Scientist: The target is a MATH domain-containing protein from Salix.

Target sequence: MLFIPSAIKNKWGFPQMLSLSIFNNASNGYLIGDSCVFGVEVFVIKNEGKGELFSMIKDPSDVTFTWEVQKFSELTKEFYYSQVYLAGRHQWKLKLFPNGNTKQKGKHLSLYLGLDDRTKFHAGWELFVEFTLRIRDQVRSHHHEKTSEFT

Starting minibinder: DRRLAAELLRKLGYPGYVRLLPRGQVLVRFRFRDSPYAVEYRPLSGRFTQRAMDRLADLIHANVERVAETGKNVTIFTPRPN

This is the structural model for those sequences.
Amino acid sequence: MLFIPSAIKNKWGFPQMLSLSIFNNASNGYLIGDSCVFGVEVFVIKNEGKGELFSMIKDPSDVTFTWEVQKFSELTKEFYYSQVYLAGRHQWKLKLFPNGNTKQKGKHLSLYLGLDDRTKFHAGWELFVEFTLRIRDQVRSHHHEKTSEFT
Amino acid sequence: DRRLAAELLRKLGYPGYVRLLPRGQVLVRFRFRDSPYAVEYRPLSGRFTQRAMDRLADLIHANVERVAETGKNVTIFTPRPN
């Protein structure tokens, strides 16, 4: 039997995206009427071959997606997935742990970006991704954001 | 380095930010004529040097007006010289 590599990672994000005490406090604007809005902005660089690469994109709004979650108090499963979004020729989805993953249970909301499809591998290709996860401030637009990257 | 990223923003003259990435790659986000832009750059040398910063600024200035007017995105790949 071939060894199945456990190093194939398809999820990136923040186990401590935001403390639940802050998230649940309605005066902070994130959870209003048992509804909240999560977002992601994804920027993908394909490192193809050897040489100089330059790209410029006007109005990159097609790399930003939102996920409205209603009836947040009724979410009893450990995690939930958003619908699939397309960005940078790849399929993405959000993964929400509404009460935190195992280590964060009851303390933090955990939020991750997941890669839903296989990336095609060719010699000399590397994929670099920058992403920002967001919890919308529905009152004052002072959104809570965290940014990270992976290759 | 972060000093070169700050110098790039001053040289461009547009509001925005620069994010430095591994292997000398750079992401630039800026606003021009009230529209947002995203730029990806990988320098030939694999390092974000003064020369790479100057080259990137030149590339942005050479293309931003055309992209603004046409709405057509640009990708330019320059192979390694032999």

All structures and binding effects here are computed predictions, not measurements.

Does the binder edit F77Y give better affinity than the starting design has?

Colleague: No, predicted affinity is about equal. The phenylalanine rests against target K50, G51 and L53. Tyrosine adds a hydrogen bond to the G51 backbone but gives up the K50 contact, apparently an even trade. The starting design remains the current lead.

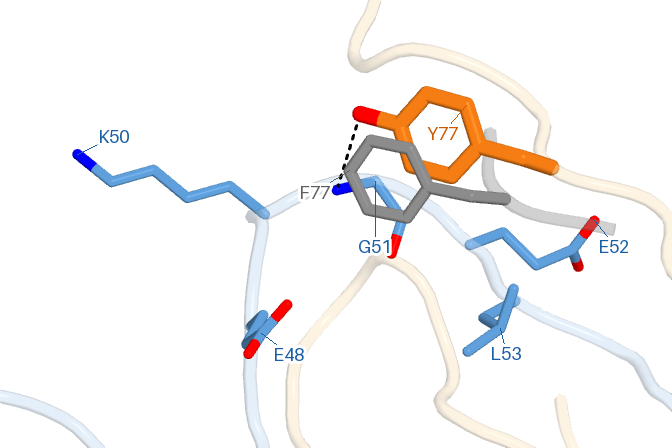
F77Y beside target K50, G51 and L53, with the old side chain gray, the new one orange and target residues blue. Only one of the repeated predictions is pictured each time, with dashes for its possible hydrogen bonds; the description keeps to bonds found in a majority of the models.

Scientist: What does E40Y do to affinity?

Colleague: It raises predicted affinity, and this candidate becomes the current lead. Position 40 sits on the binder's third strand, whose backbone pairs with target S55. Glutamate lay against target F43 and I45, a greasy setting for a charge. Tyrosine covers target I45, L53 and F128 and hydrogen-bonds to N47, so a ring with a polar tip seems a better match.

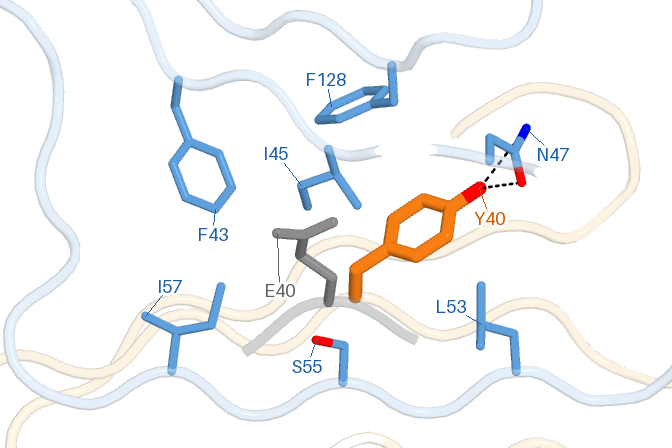
E40Y among target I45, N47, L53 and F128.

Scientist: Is the L21Y candidate going to bind worse?

Colleague: No, it is predicted to bind better, and the edit is kept. Leucine, on the binder's first strand, touches target F128 and E149. Tyrosine retains both and reaches target E130, adding packing and a hydrogen bond. It probably suits this patch because an aromatic ring lies beside acids that can accept a bond from its hydroxyl.

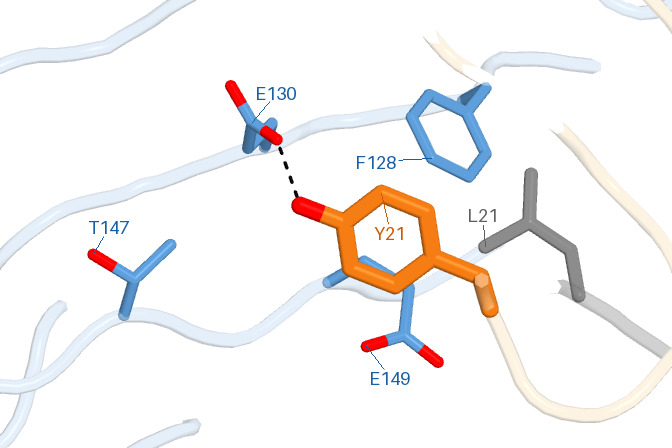
L21Y with target F128, E130 and E149.

Scientist: Does L59F improve on the current lead's affinity?

Colleague: No, modelled affinity is about the same, so leucine stays. From the binder's second helix, it already contacts target F54. Phenylalanine extends to target S55 and M56, but binder V39 loses its contact with F54. The extra bulk may simply redistribute the packing.

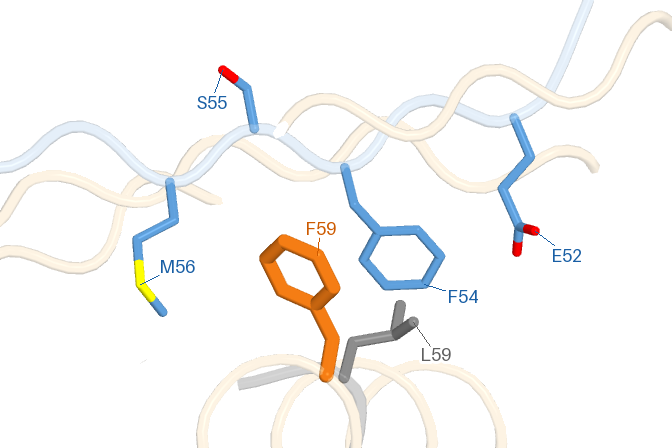
L59F next to target F54, S55 and M56.

Scientist: How does A38G affect affinity?

Colleague: It reduces predicted affinity, so the edit is dropped. The backbone hydrogen bond to target I57 survives, but the alanine methyl that nestled against target F43 and P60 is gone. Glycine probably leaves a gap there and may also loosen the binder's third strand.

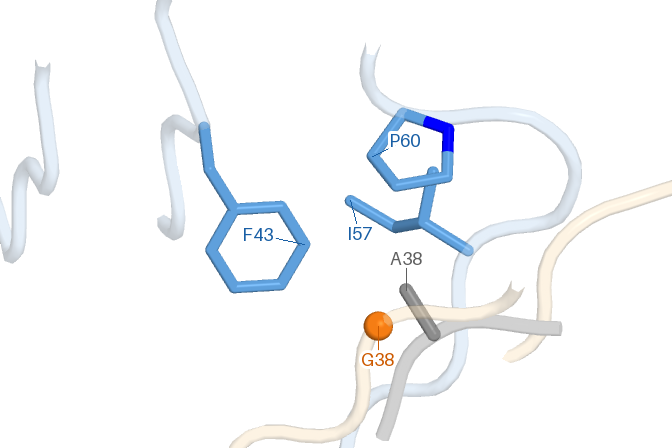
A38G facing target F43, I57 and P60.

Scientist: Will R42Q/N73D bind worse?

Colleague: Yes, it is expected to, and neither edit is kept. Binder R42, on the third strand, spreads hydrogen bonds across target N47, E48, G49 and G51, and glutamine holds only those to the glycines. In a binder loop, D73 still touches target I57 but loses asparagine's bond to the K58 backbone, plausibly because aspartate lacks a side-chain donor. Either loss could be responsible.

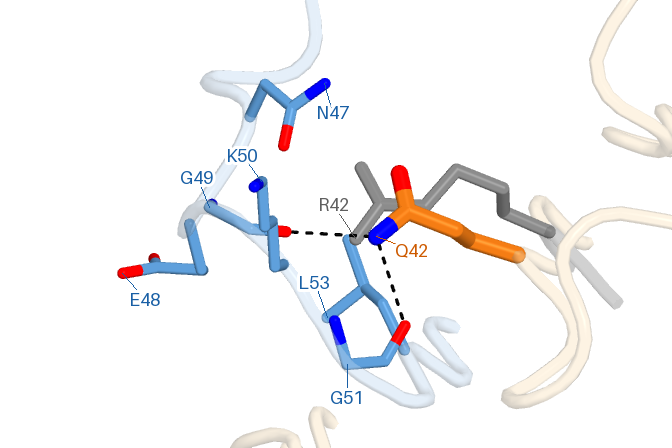
R42Q alongside target N47, E48, G49 and G51.

Scientist: Does P22K/Q25R give better affinity than the current lead has?

Colleague: Yes, computed affinity is better, and both edits carry forward. On the binder's second strand, R25 keeps glutamine's contact with target F128, reaches T151 and forms a salt bridge with E126. Binder Y40 and R42 now engage that acid too. Position 22 only grazes target E149 before and after, so the contacts point toward Q25R, though the pair cannot establish that.

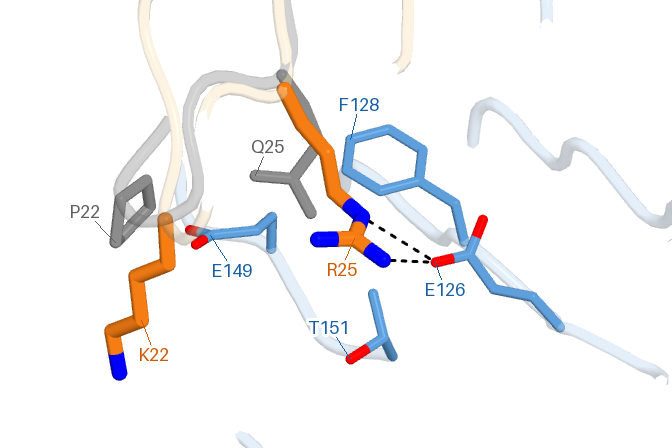
P22K/Q25R near target E126, F128, E149 and T151.

Scientist: What happens to affinity with T75E?

Colleague: It falls in the prediction, so threonine stays. On the binder's fourth strand, T75 hydrogen-bonds to target S55. Glutamate loses that bond and lies against target L53, probably a poor exchange because leucine offers nothing to a charge.

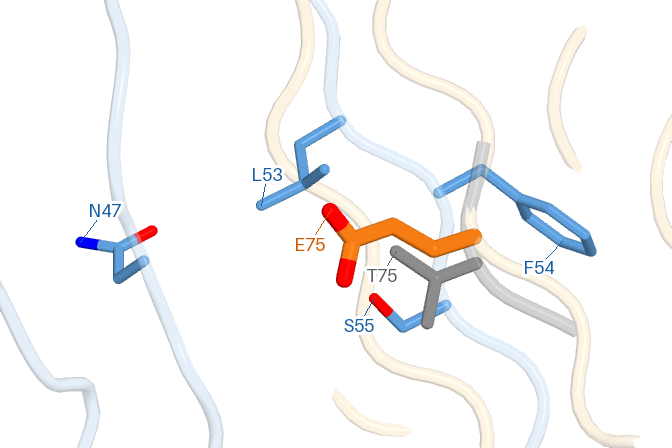
T75E beside target L53, F54 and S55.

Scientist: Is R42Q/F77Y going to bind worse?

Colleague: Yes, far worse by prediction, and it is set aside. Glutamine keeps backbone pairing with target L53 but loses arginine's salt bridge to E126. Binder Y77 again bonds to the target G51 backbone. Since F77Y alone was neutral in the starting design, R42Q is the likelier cause.

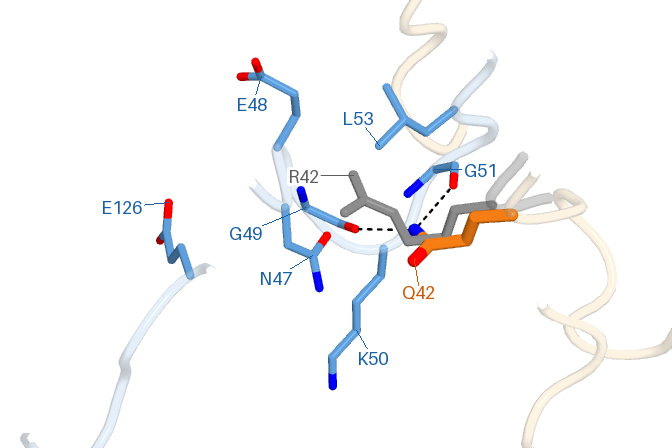
R42Q with target G49, G51, L53 and E126.

Scientist: Does T75E/F77Y give better affinity?

Colleague: No, predicted affinity is poorer, and the current lead stands. Tyrosine adds hydrogen bonds to the backbone of target K50 and G51, while position 75 again loses its bond to target S55. The outcome resembles T75E alone, so the new bonds do not appear to compensate.

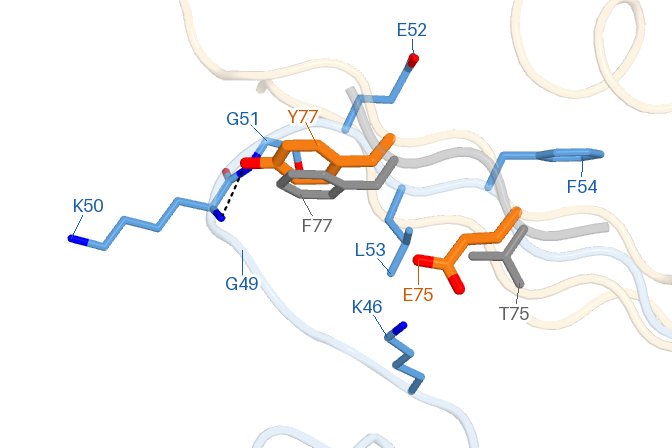
T75E/F77Y along target K50, G51 and L53.

Scientist: What does K22Y do to affinity?

Colleague: It sharply reduces modelled affinity, so lysine stays. On the binder's first strand, lysine only skims target E149, and tyrosine hardly reaches target T151. Binder R23, R25 and L27 lose contacts with target T151, F128 and E130, respectively. That hints at a local disturbance, but position 22's own contacts don't explain so large a drop.

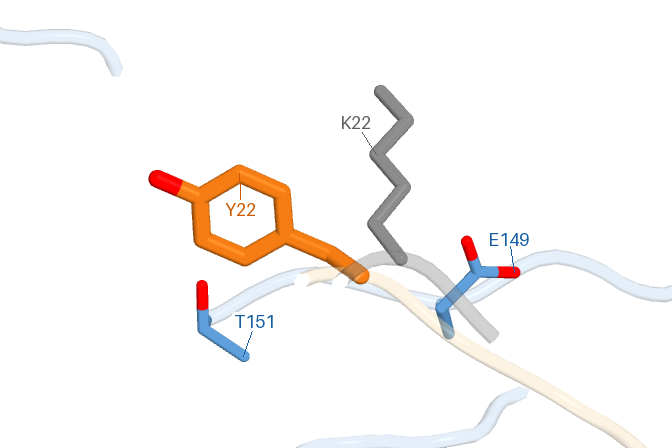
K22Y near target E149 and T151.

Scientist: Will A38V/Y40E bind worse?

Colleague: Yes, predicted binding is far weaker, and both edits are dropped. Valine trades target F43 for I57 while keeping P60. Glutamate still touches target I45 but gives up tyrosine's packing against L53 and F128 and its bond to E126. Stripping that cover and putting a negative charge near a target acid could both hurt.

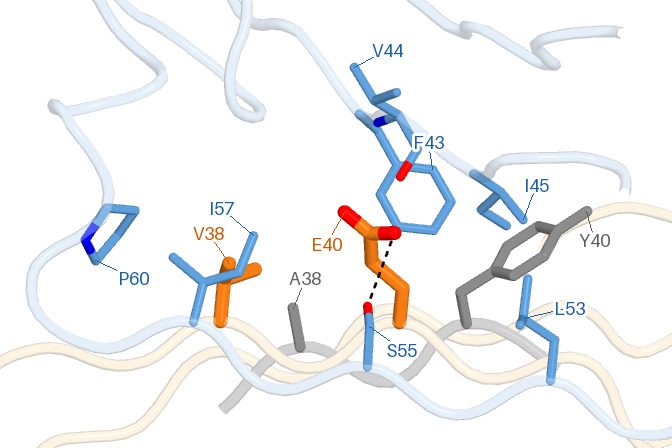
A38V/Y40E across target F43, I45, L53, I57 and P60.

Scientist: Does K22P/A38V improve on the current lead?

Colleague: No, expected affinity is about equal, so the current lead is unchanged. Proline, like lysine, scarcely meets target E149. Valine keeps alanine's contacts with target F43 and P60 and adds I57. Unless the edits offset each other, this suggests that binder K22 is dispensable and that Y40E drove the previous candidate's drop.

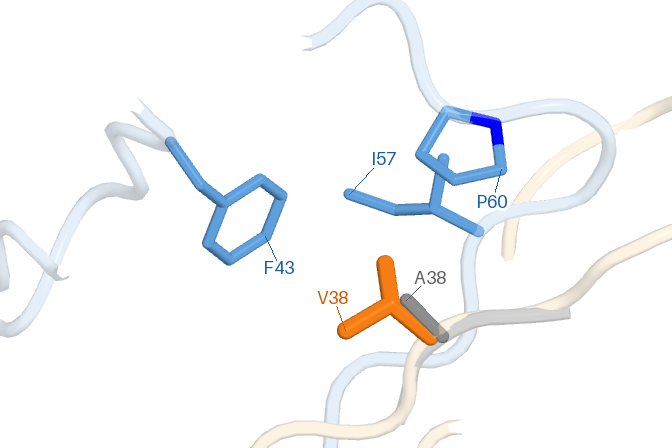
A38V facing target F43, I57 and P60.

Scientist: How does N73G change affinity?

Colleague: It lowers computed affinity, so asparagine stays. That loop side chain leans on target I57 and hydrogen-bonds to the K58 backbone, whereas glycine only brushes target M56 and I57. With no accompanying edit this time, the result suggests that the amide helps anchor the binder's loop.

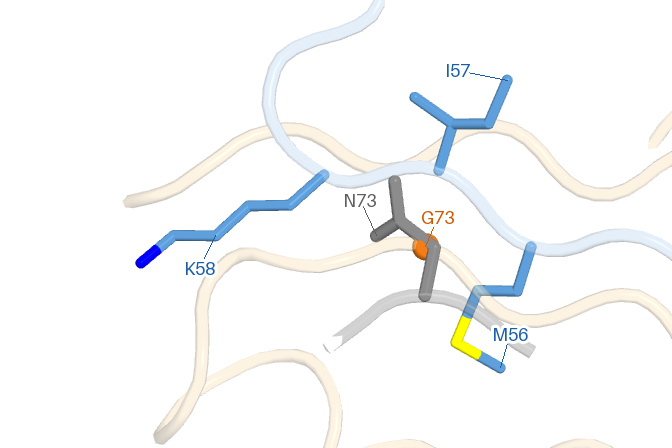
N73G beside target M56, I57 and K58.

Scientist: Is A38E/Y41R going to bind worse?

Colleague: Yes, far worse in the prediction, and neither edit is kept. Glutamate retains alanine's contacts but brings a charge against nonpolar target F43 and P60. Farther along the strand, binder Y41 lay against target E52 and F54 and hydrogen-bonded to E52. Arginine replaces all that with a salt bridge to E52. The misplaced charge and the lost ring may both contribute.

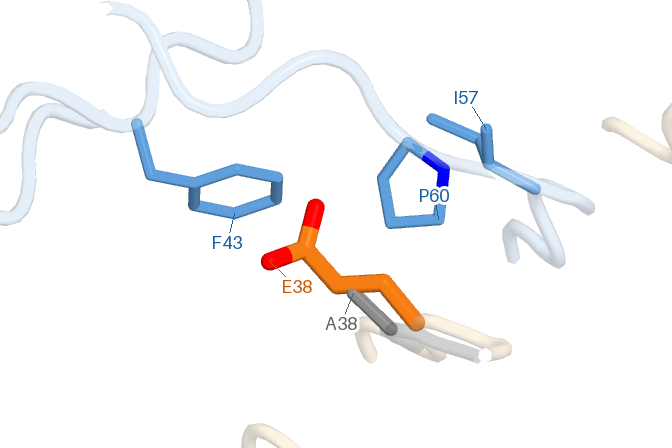
A38E with target F43, I57 and P60.

Scientist: Does Y40L give better affinity?

Colleague: No, predicted affinity is poorer, so tyrosine stays. Leucine still touches target I45, L53 and F128 but cannot hydrogen-bond to E126. Hydrophobic contact therefore seems to be only part of tyrosine's value, with its hydroxyl or broad ring supplying the rest.

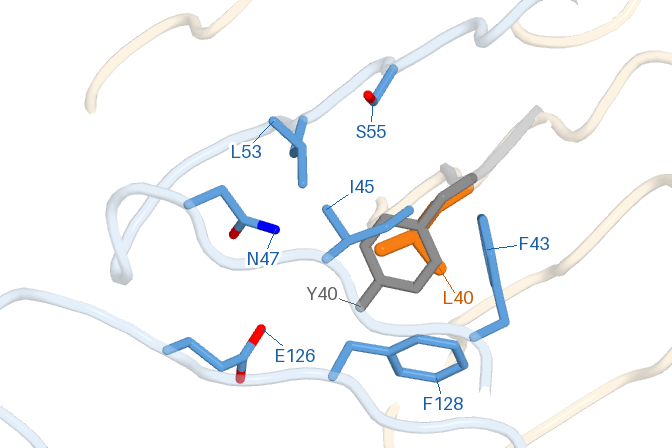
Y40L among target I45, L53, E126 and F128.

Scientist: What does R19Y/Y40L do to affinity?

Colleague: It greatly reduces predicted affinity, and the candidate is set aside. Binder R19, on the first strand, forms a salt bridge with target E130, while tyrosine there finds no lasting partner. Position 40 loses target L53 as well as E126. The drop exceeds that of Y40L alone, so R19Y appears to add a cost, plausibly through the missing charge pair.

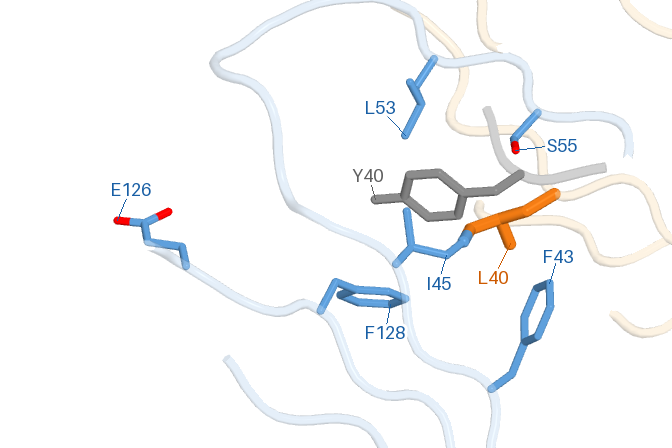
Y40L in the R19Y/Y40L candidate, near target I45, L53, E126 and F128.

Scientist: Will R19Q/V74I bind worse?

Colleague: Yes, modelled binding is weaker, so the current lead stands. Glutamine loses the salt bridge and hardly contacts target E130. On the binder's fourth strand, isoleucine keeps valine's backbone pairing with target M56 and adds packing against it. The edits aren't separated, but the result again fits a need for positive charge at binder position 19.

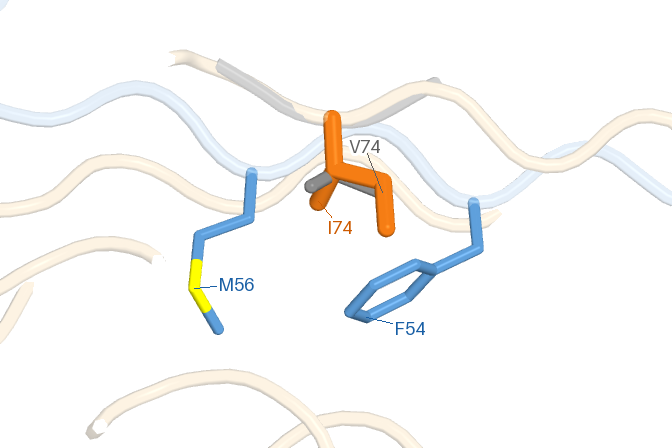
V74I next to target F54 and M56.

Scientist: Does R42E/T78Y give better affinity than the current lead has?

Colleague: No, predicted affinity is far poorer, and both edits are dropped. Glutamate bonds to target N47 but loses arginine's hold on the E48 and G51 backbones and its salt bridge with E126, which may now repel it. Binder Y78 keeps backbone pairing with target E52 and adds packing there. The charge reversal is the more plausible cause, though it isn't isolated.

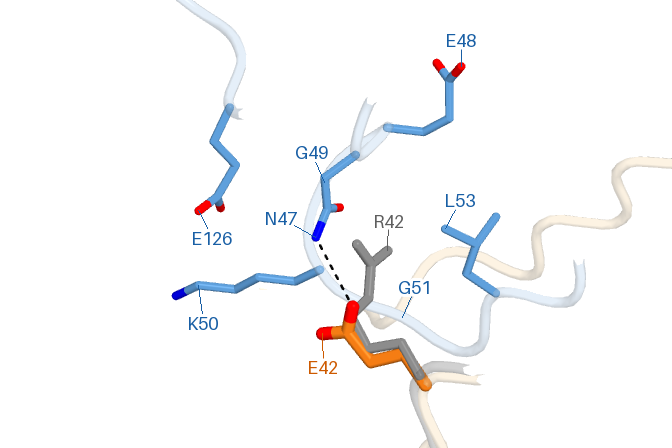
R42E with target N47, E48, G51 and E126.

Scientist: Which design comes out best overall?

Colleague: The one carrying L21Y/P22K/Q25R/E40Y. It is predicted to bind far better than the starting design, and its interface is modelled with confidence.

Final sequence: DRRLAAELLRKLGYPGYVRLYKRGRVLVRFRFRDSPYAVYYRPLSGRFTQRAMDRLADLIHANVERVAETGKNVTIFTPRPN

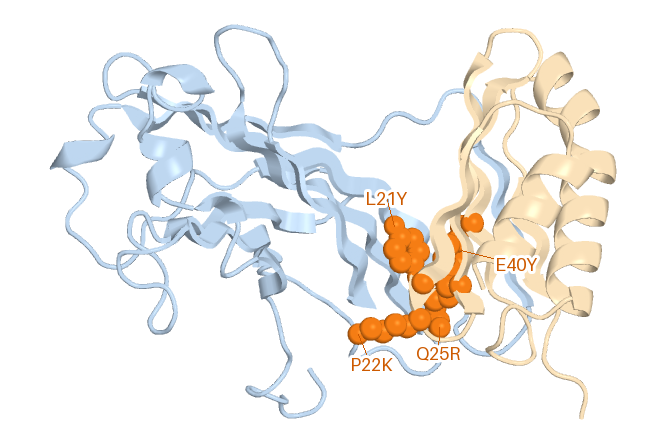
The final complex, with the target pale blue, the binder pale orange and side chains that differ from the start as orange spheres.

Scientist: What does this target want from a binder?

Colleague: The predictions favor a binder whose third and fourth strands pair with the target backbone from E52 to D59, while binder V39, Y41 and the second helix cover target F54 and M56. On that base, they favor tyrosines at binder positions 21 and 40, each combining contact with target F128 and a hydrogen bond to a nearby polar side chain.

They also favor arginines facing the target's acids, with binder R19 at target E130 and binder R25 and R42 at target E126, although that evidence comes from paired edits. Short polar side chains suit binder positions 73 and 75, where asparagine and threonine bond to target K58 and S55. Binder position 38 does well with a small nonpolar group, alanine or apparently valine, against target F43 and P60.

In the binder, the predictions argue against glycine at 38 or 73, tyrosine at 22, leucine at 40, and glutamate at 40 or 75 and probably at 38 or 42. Extra bulk at 59 or an extra hydroxyl at 77 brings new contacts but no predicted gain in affinity.